User: The target is adenosylmethionine decarboxylase from the DPANN group of archaea, an enzyme of polyamine synthesis.

Target sequence: MKMGMGTHLLVNLYGCPVELLKKSKLVLKLLNETVKEAKLHKVGESEHQFKPYGATAFVLLAESHISIHTWPEKNGMAALDIFTCGKEGDAYEAFKVLTKKFKPTKIEIKRVKR

Starting 68-residue minibinder: MTLEERYEEIKNAEASEIEELFSKLPGAYDEALANASPDDKELIKEIRKILDEAFNVGFRKLREADNQ

Structure prediction before any mutation:
């Protein structure tokens, strides 16, 4: 029986409202809300504001992480990395919540079992 | 295609189709919300529930395929 190290979702978002992606503090706030609503255990965070707009944000979880890079200037694009080492459903819950918060019009998703 | 029709596609899909079908869900969801009255809280709640169930079914199919 294969013992997995976790579930990894690689996510591209397209067509997000640009105002949600411009400022790193808002992007991080949306990630923190996602973590809370998905009932994940946050242990740390980091963010970087690009000039004039765009963000990198990272939330450290007890057993993994969520990261995002945003390109508001590229028609509301974002790239996310959702990795959870616990229950597989944890990554799926986070994904469902962030989709509703970032409001993309299209996504690309790949699931990688590790 | 409506959000409900996208959900039916996912219910009938093979695991290999799920990631592509997921890509179309956000657009259908946004359209369903745009067509709903903002005051119709029960309809909005149902729209959100359909999206959640569509993802749940799709992820279940992906998980089941891992065992083959």
């Amino acid at each position: 029986m294969k013992m997995g190290m976790g579930t990894h979702l690689l996510v591209n978002l397209y067509g997000c409202p640009v105002e949600l992606l411009k400022k790193s503090k808002l992007v991080l706030k949306l990630l923190n809300e996602t973590v809370k609503e998905a009932k994940l255990h946050k242990v740390g965070e980091s963010e970087h504001q690009f000039k004039p707009y765009g963000a990198t944000a990272f939330v450290l979880l007890a057993e993994s992480h969520i990261s995002i890079h945003t390109w508001p200037e590229k028609n509301g694009m974002a790239a996310l990395d959702i990795f959870t080492c616990g229950k597989e459903g944890d990554a799926y819950e986070a994904f469902k919540v962030l989709t509703k918060k970032f409001k993309p019009t299209k996504i690309e998703i790949k699931r990688v079992k590790r | 295609m409506t959000l409900e029709e996208r959900y039916e596609e996912i219910k009938n899909a093979e695991a290999s189709e799920i990631e592509e079908l997921f890509s179309k869900l956000p657009g259908a969801y946004d359209e369903a919300l745009a067509n709903a009255s903002p005051d119709d809280k029960e309809l909005i709640k149902e729209i959100r529930k359909i999206l959640d169930e569509a993802f749940n079914v799709g992820f279940r199919k992906l998980r089941e395929a891992d065992n083959q």

Where does the binder sit?

Reply: Its second and third helices lie against a target helix, spanning E88 to K100, and the strand that follows, T105 to K113. The site mixes hydrophobic side chains with charged ones. All structures and outcomes here come from computation, not measurement.

User: Say the first trial puts F22M into the binder. Gain, loss, or no real change in binding?

Reply: A large predicted loss. F22, on helix 2, rests against target I109, whereas the methionine variant cannot be placed reliably. The flat ring may offer a surface that a flexible chain cannot.

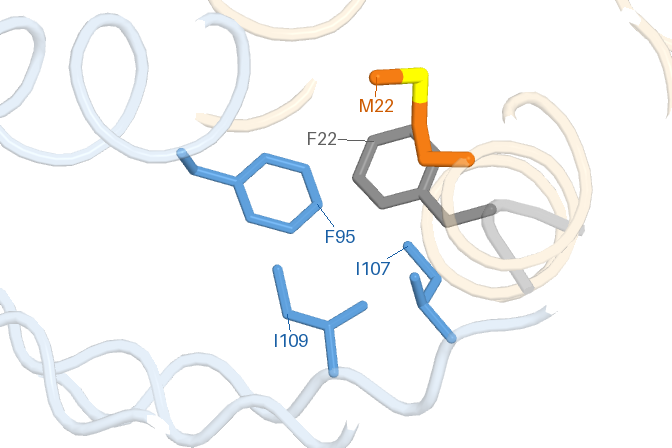
F22M overlaid on the starting pose, with the old side chain gray, the new one orange, and target F95, I107 and I109 blue. These views use one predicted model apiece and draw its polar contacts as dashes; the text goes by what most predictions agree on, which may be fewer bonds.

User: Evaluate the effect of L62V on affinity.

Reply: Predicted affinity falls sharply. L62, on helix 3, touches target R111 and hydrogen-bonds to it through the backbone. Valine yields no dependable pose, perhaps because branching next to the backbone suits a helix poorly.

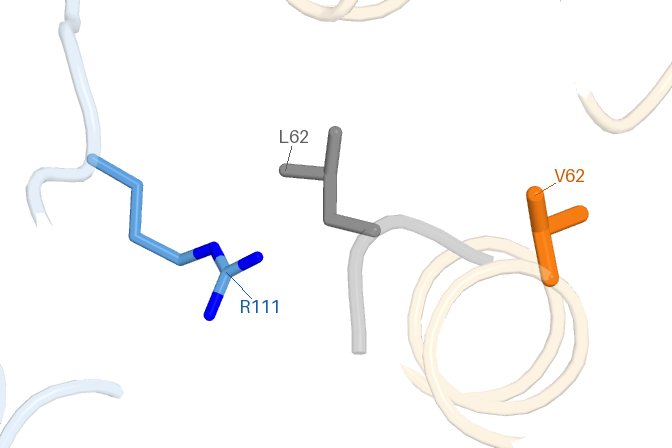
L62V overlaid beside target R111.

User: If the current lead acquires D52A, which way would binding move?

Reply: Far downward, by the prediction. D52 on helix 3 forms a salt bridge with target K100. Alanine cannot pair with that charge, and no convincing complex emerges.

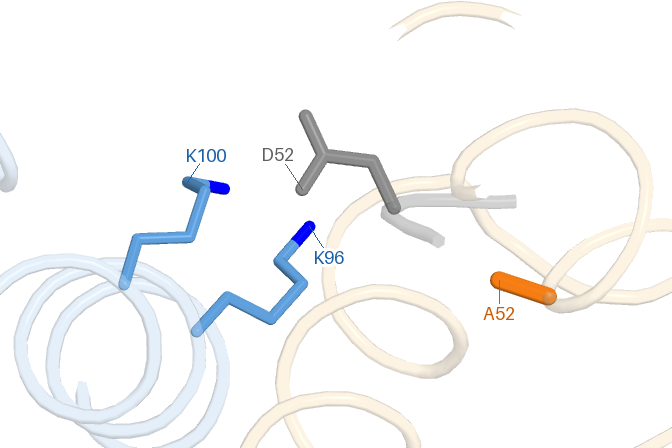
D52A overlaid near target K96 and K100.

User: Say what E19Y does to the interaction.

Reply: It greatly loosens the modelled interaction. E19, on helix 2, lies along target K110, pairs with its charge and hydrogen-bonds to the backbone of R111. Tyrosine leaves the placement uncertain, plausibly for want of the carboxylate.

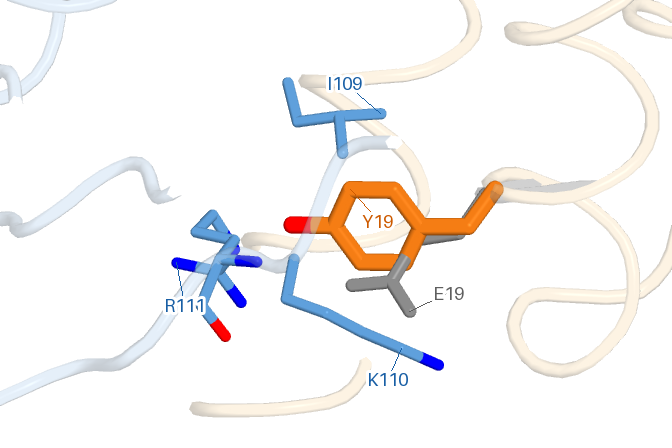
E19Y overlaid against target I109, K110 and R111.

User: Suppose we introduce F22H. Gain, loss, or neither?

Reply: A large computed loss, with no trustworthy pose. Histidine keeps a ring, but a smaller, more polar one is probably a poor partner for target I109.

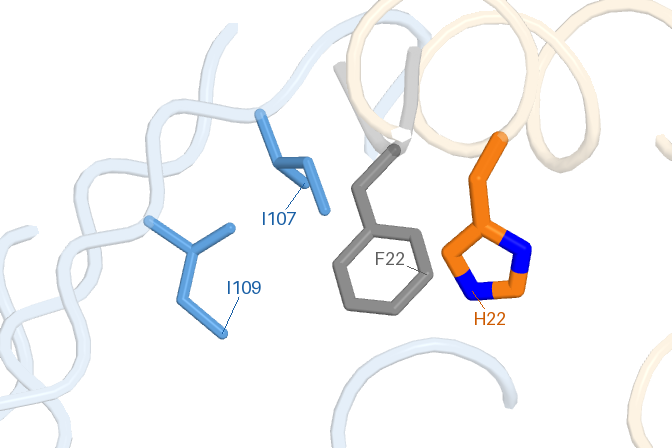
F22H overlaid beside target I107 and I109.

User: How does E19L affect affinity?

Reply: Expected affinity drops steeply, and the binder's position is unresolved. Leucine can make neither the salt bridge to target K110 nor the side-chain hydrogen bond to R111, which suggests that packing alone is insufficient here.

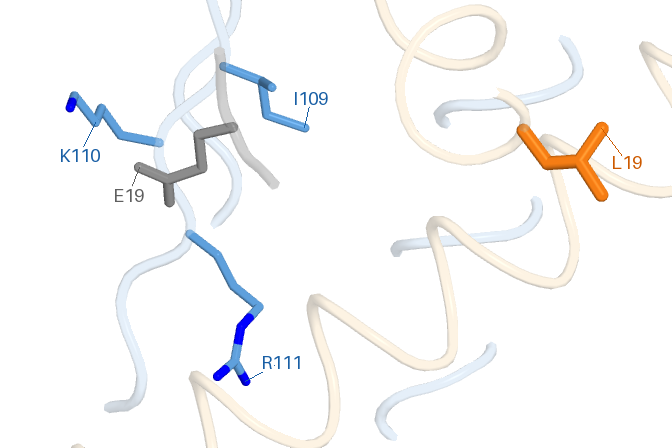
E19L overlaid near target I109, K110 and R111.

User: Where would binding go with G27S?

Reply: Strongly downward, as modelled. G27 on helix 2 shares a backbone-to-backbone hydrogen bond with target T105. Serine gives no reliable arrangement; so close an approach may leave no room for a side chain.

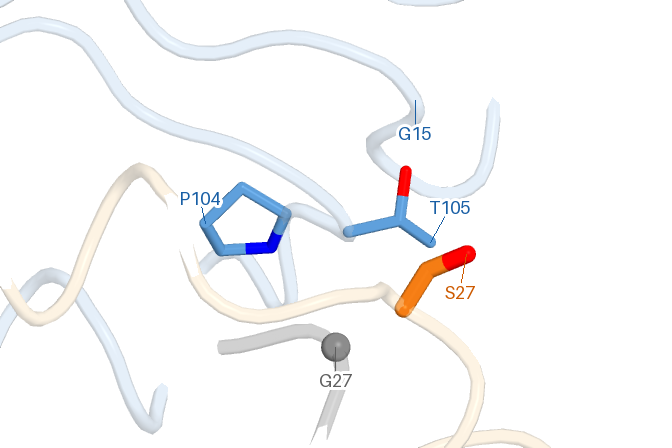
G27S overlaid by target P104 and T105.

User: What does F22L do to the interaction?

Reply: It is predicted to loosen it, though less severely than methionine or histidine. The pose is again uncertain. Leucine may partly replace the ring's hydrophobic contact with target I109.

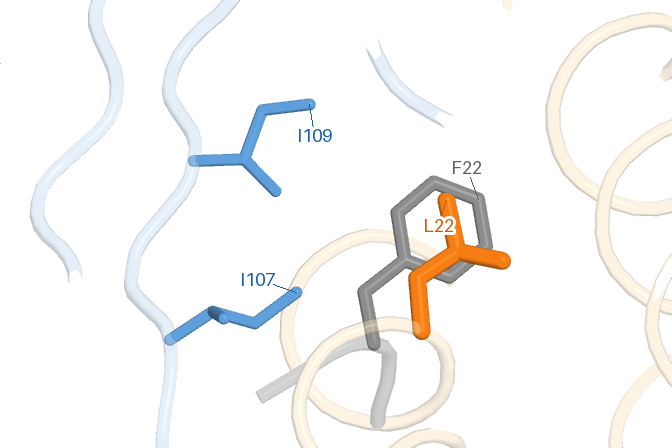
F22L with target I107 and I109.

User: Say we engineer in P26L. Gain, loss, or no change?

Reply: A large predicted loss. P26, on helix 2, nestles against target P104, T105 and I107. With leucine no clear docking emerges, possibly because this spot needs proline's compact shape.

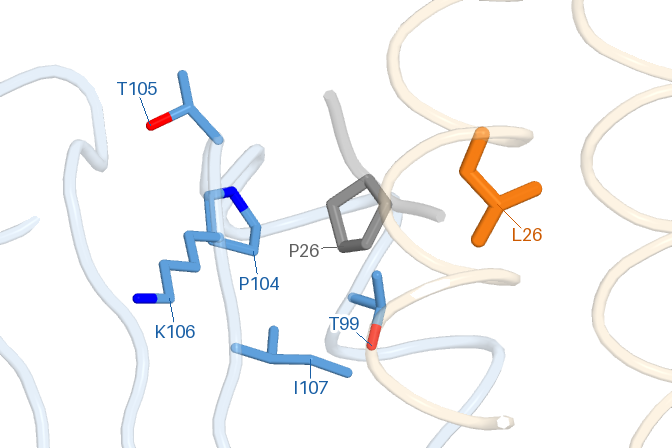
P26L overlaid among target P104, T105 and I107.

User: Evaluate F59W for affinity.

Reply: Computed affinity decreases greatly. F59, on helix 3, fits among target Y92, F95 and I109. The tryptophan variant has no settled placement, and its double ring may be too big.

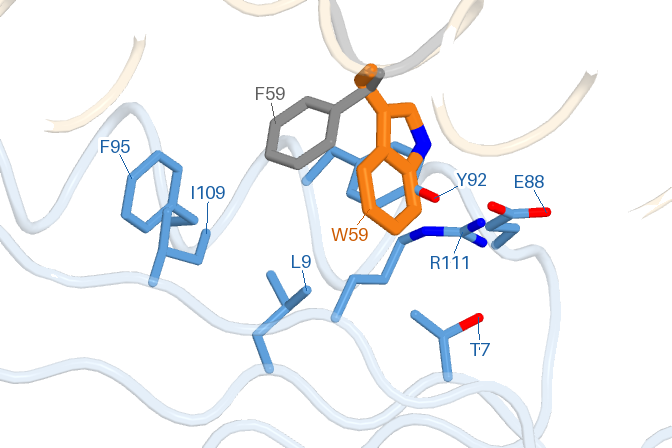
F59W overlaid among target L9, Y92, F95 and I109.

User: If the current lead takes Y29D, which way does binding go?

Reply: Far downward, in the prediction. Y29 on helix 2 leans on target K100. Aspartate might seem a natural partner for lysine, yet it gives no credible pose, so the ring's packing probably matters more.

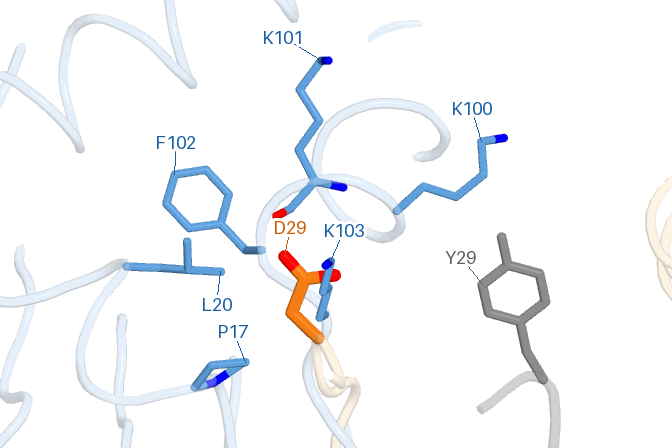
Y29D overlaid near target K100 and K103.

User: And what does P26D do?

Reply: It greatly weakens the predicted interaction. Proline's fit against target P104, T105 and I107 gives way to an uncertain pose. Since hydrophobic and charged replacements both fare badly, shape seems to be the requirement.

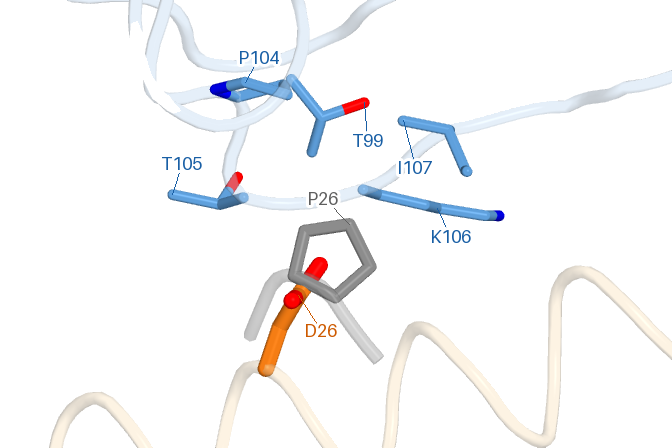
P26D overlaid beside target P104, T105 and I107.

User: Suppose we make N56D. Gain, loss, or neither?

Reply: A large predicted gain, and this variant becomes the current lead. N56 on helix 3 hydrogen-bonds to target K96; aspartate lies against that lysine and forms a salt bridge. This apparently outweighs both the like charge of nearby target E93 and the loss of binder E19's salt bridge to K110.

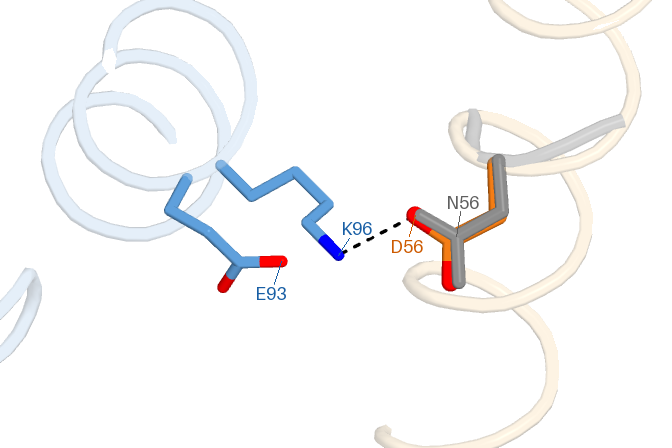
N56D with target E93 and K96.

User: Evaluate the effect of L62I.

Reply: Modelled affinity decreases sharply. Isoleucine still touches target R111, but the backbone hydrogen bond disappears, as does binder E19's packing against target K110. Like valine, it branches near the backbone, which may disturb the local geometry.

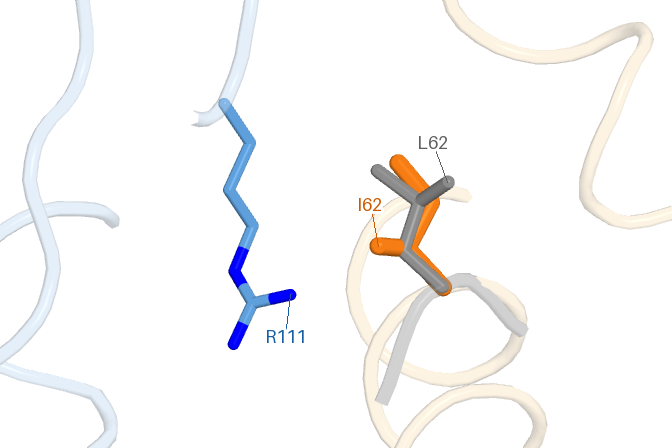
L62I with target R111.

User: If the current lead acquires R63D, where does binding move?

Reply: Upward, by the prediction, so R63D is carried forward with N56D. The arginine on helix 3 rests against target E88. Aspartate instead packs against and hydrogen-bonds to target Y92 and forms a salt bridge with R111, seemingly enough to offset having the acidic E88 close by.

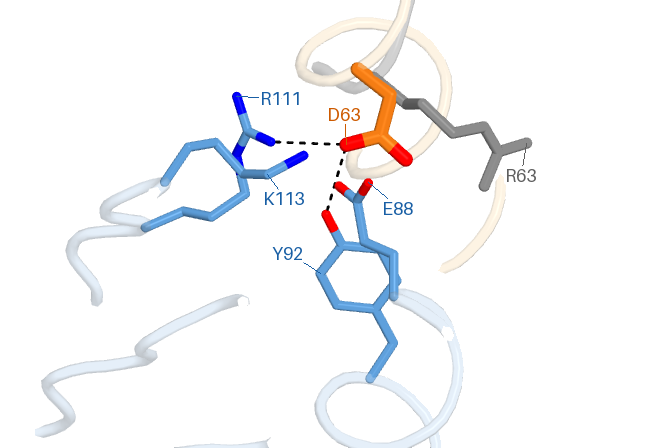
R63D with target E88, Y92, R111 and K113.

User: Say what L51Y does to the interaction.

Reply: Nothing notable; the predicted interaction holds, and the current lead keeps leucine. Either side chain at this helix 3 position contacts target K100, so the ring appears to add little.

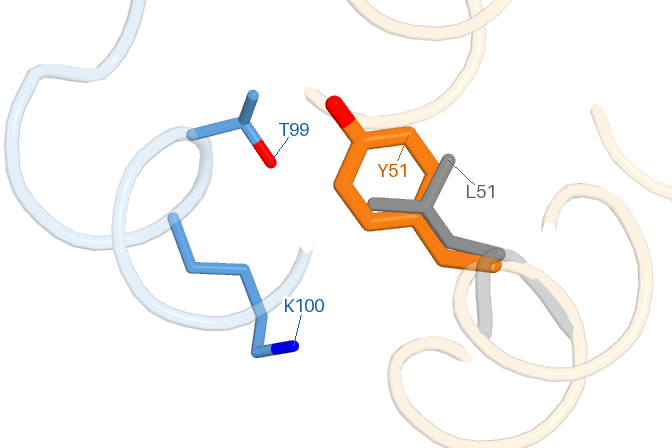
L51Y with target T99 and K100.

User: Say we put in F59L. Gain, loss, or no change?

Reply: A large computed loss. In the current lead, F59 contacts target L9, Y92, F95 and I109. With leucine the pose shifts, and the side chain meets G89, Y92 and E93. Target R111 also loses its backbone hydrogen bond with binder E19 and its packing with binder L62, suggesting that the ring helps position the whole binder.

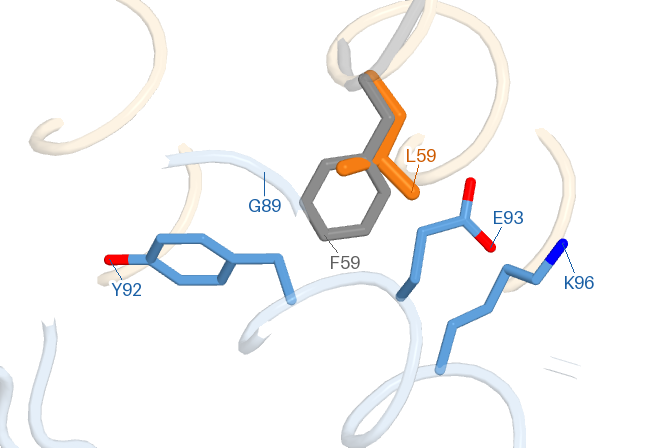
F59L, with the old binder laid onto the new pose, near target G89, Y92, E93 and K96.

User: How does affinity respond to F59Y?

Reply: It is expected to fall steeply, with no dependable pose. Tyrosine adds only a hydroxyl, but the hydrophobic patch around target L9, F95 and I109 may have neither room nor a partner for it.

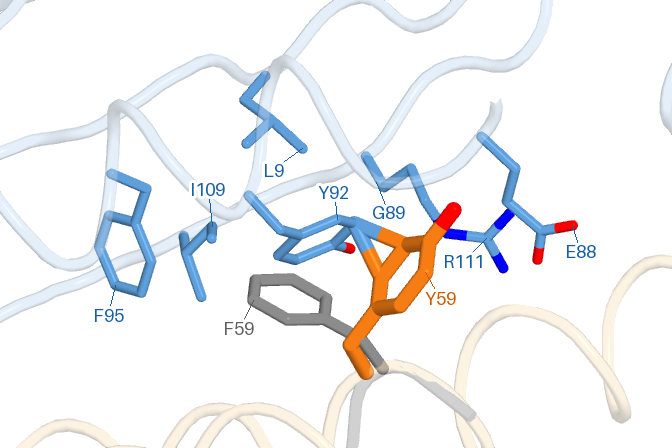
F59Y with target L9, Y92, F95 and I109.

User: Which direction would binding take with D30L?

Reply: Upward, as modelled, and the mutation is kept. D30 on helix 2 only grazes target K103, P104 and T105, while leucine settles against K103 and T105, probably using their nonpolar portions. Binder P26 also trades its contact with target T105 for one with T99.

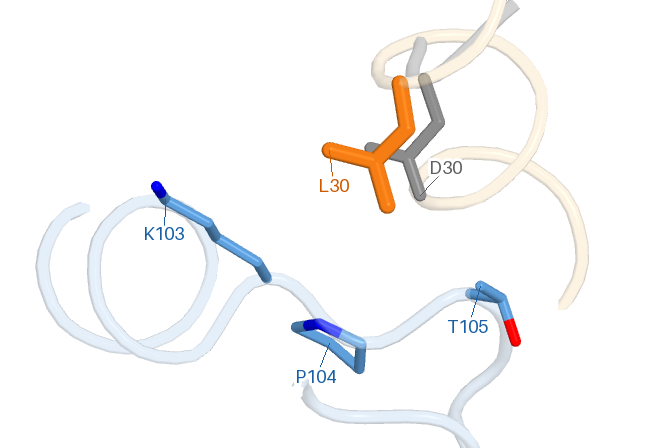
D30L with target K103, P104 and T105.

User: Which design is best overall?

Reply: The one carrying D30L, N56D and R63D. Its predicted binding is far better than the start's, and its interface is modelled with confidence.

Its sequence: MTLEERYEEIKNAEASEIEELFSKLPGAYLEALANASPDDKELIKEIRKILDEAFDVGFRKLDEADNQ

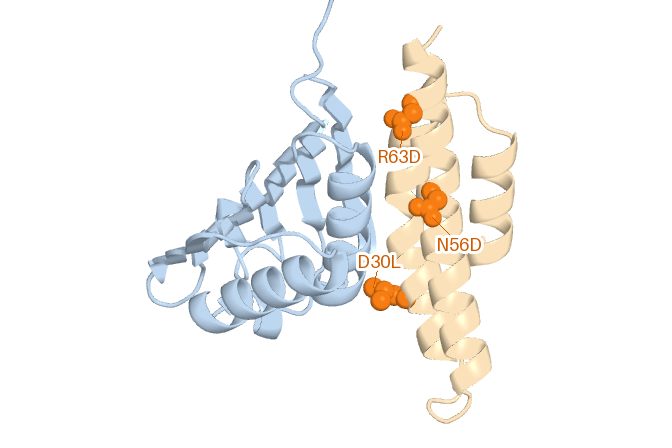
The whole final complex, with the target pale blue, the binder pale orange, and the side chains from D30L, N56D and R63D as orange spheres.

User: What does this target want from a binder?

Reply: The predictions favor a closely fitted hydrophobic center. The binder's F59 sits among target L9, Y92, F95 and I109, and its F22 also covers I109. Phenylalanine beats every alternative tried at either position.

Around that center, they favor acidic side chains facing the target's basic ones: binder E19 with K110, D52 with K100, D56 with K96, and D63 with R111 and, in the final design, K113. Binder D66 also pairs with R111, though no trial tests it.

Near the target's loop, the preferred binder residues are a compact P26, a G27 that lets the backbones meet, and a hydrophobic L30. Target K100 is flanked by binder Y29 and by position 51, where leucine and tyrosine serve about equally.

The predictions argue against resizing either phenylalanine or making it more polar, removing the charge at binder positions 19 or 52, adding a side chain at 27, or replacing L62 with valine or isoleucine. Negative charge also needs careful placement: aspartate is favored at 56 and 63, but not at 26, 29 or 30.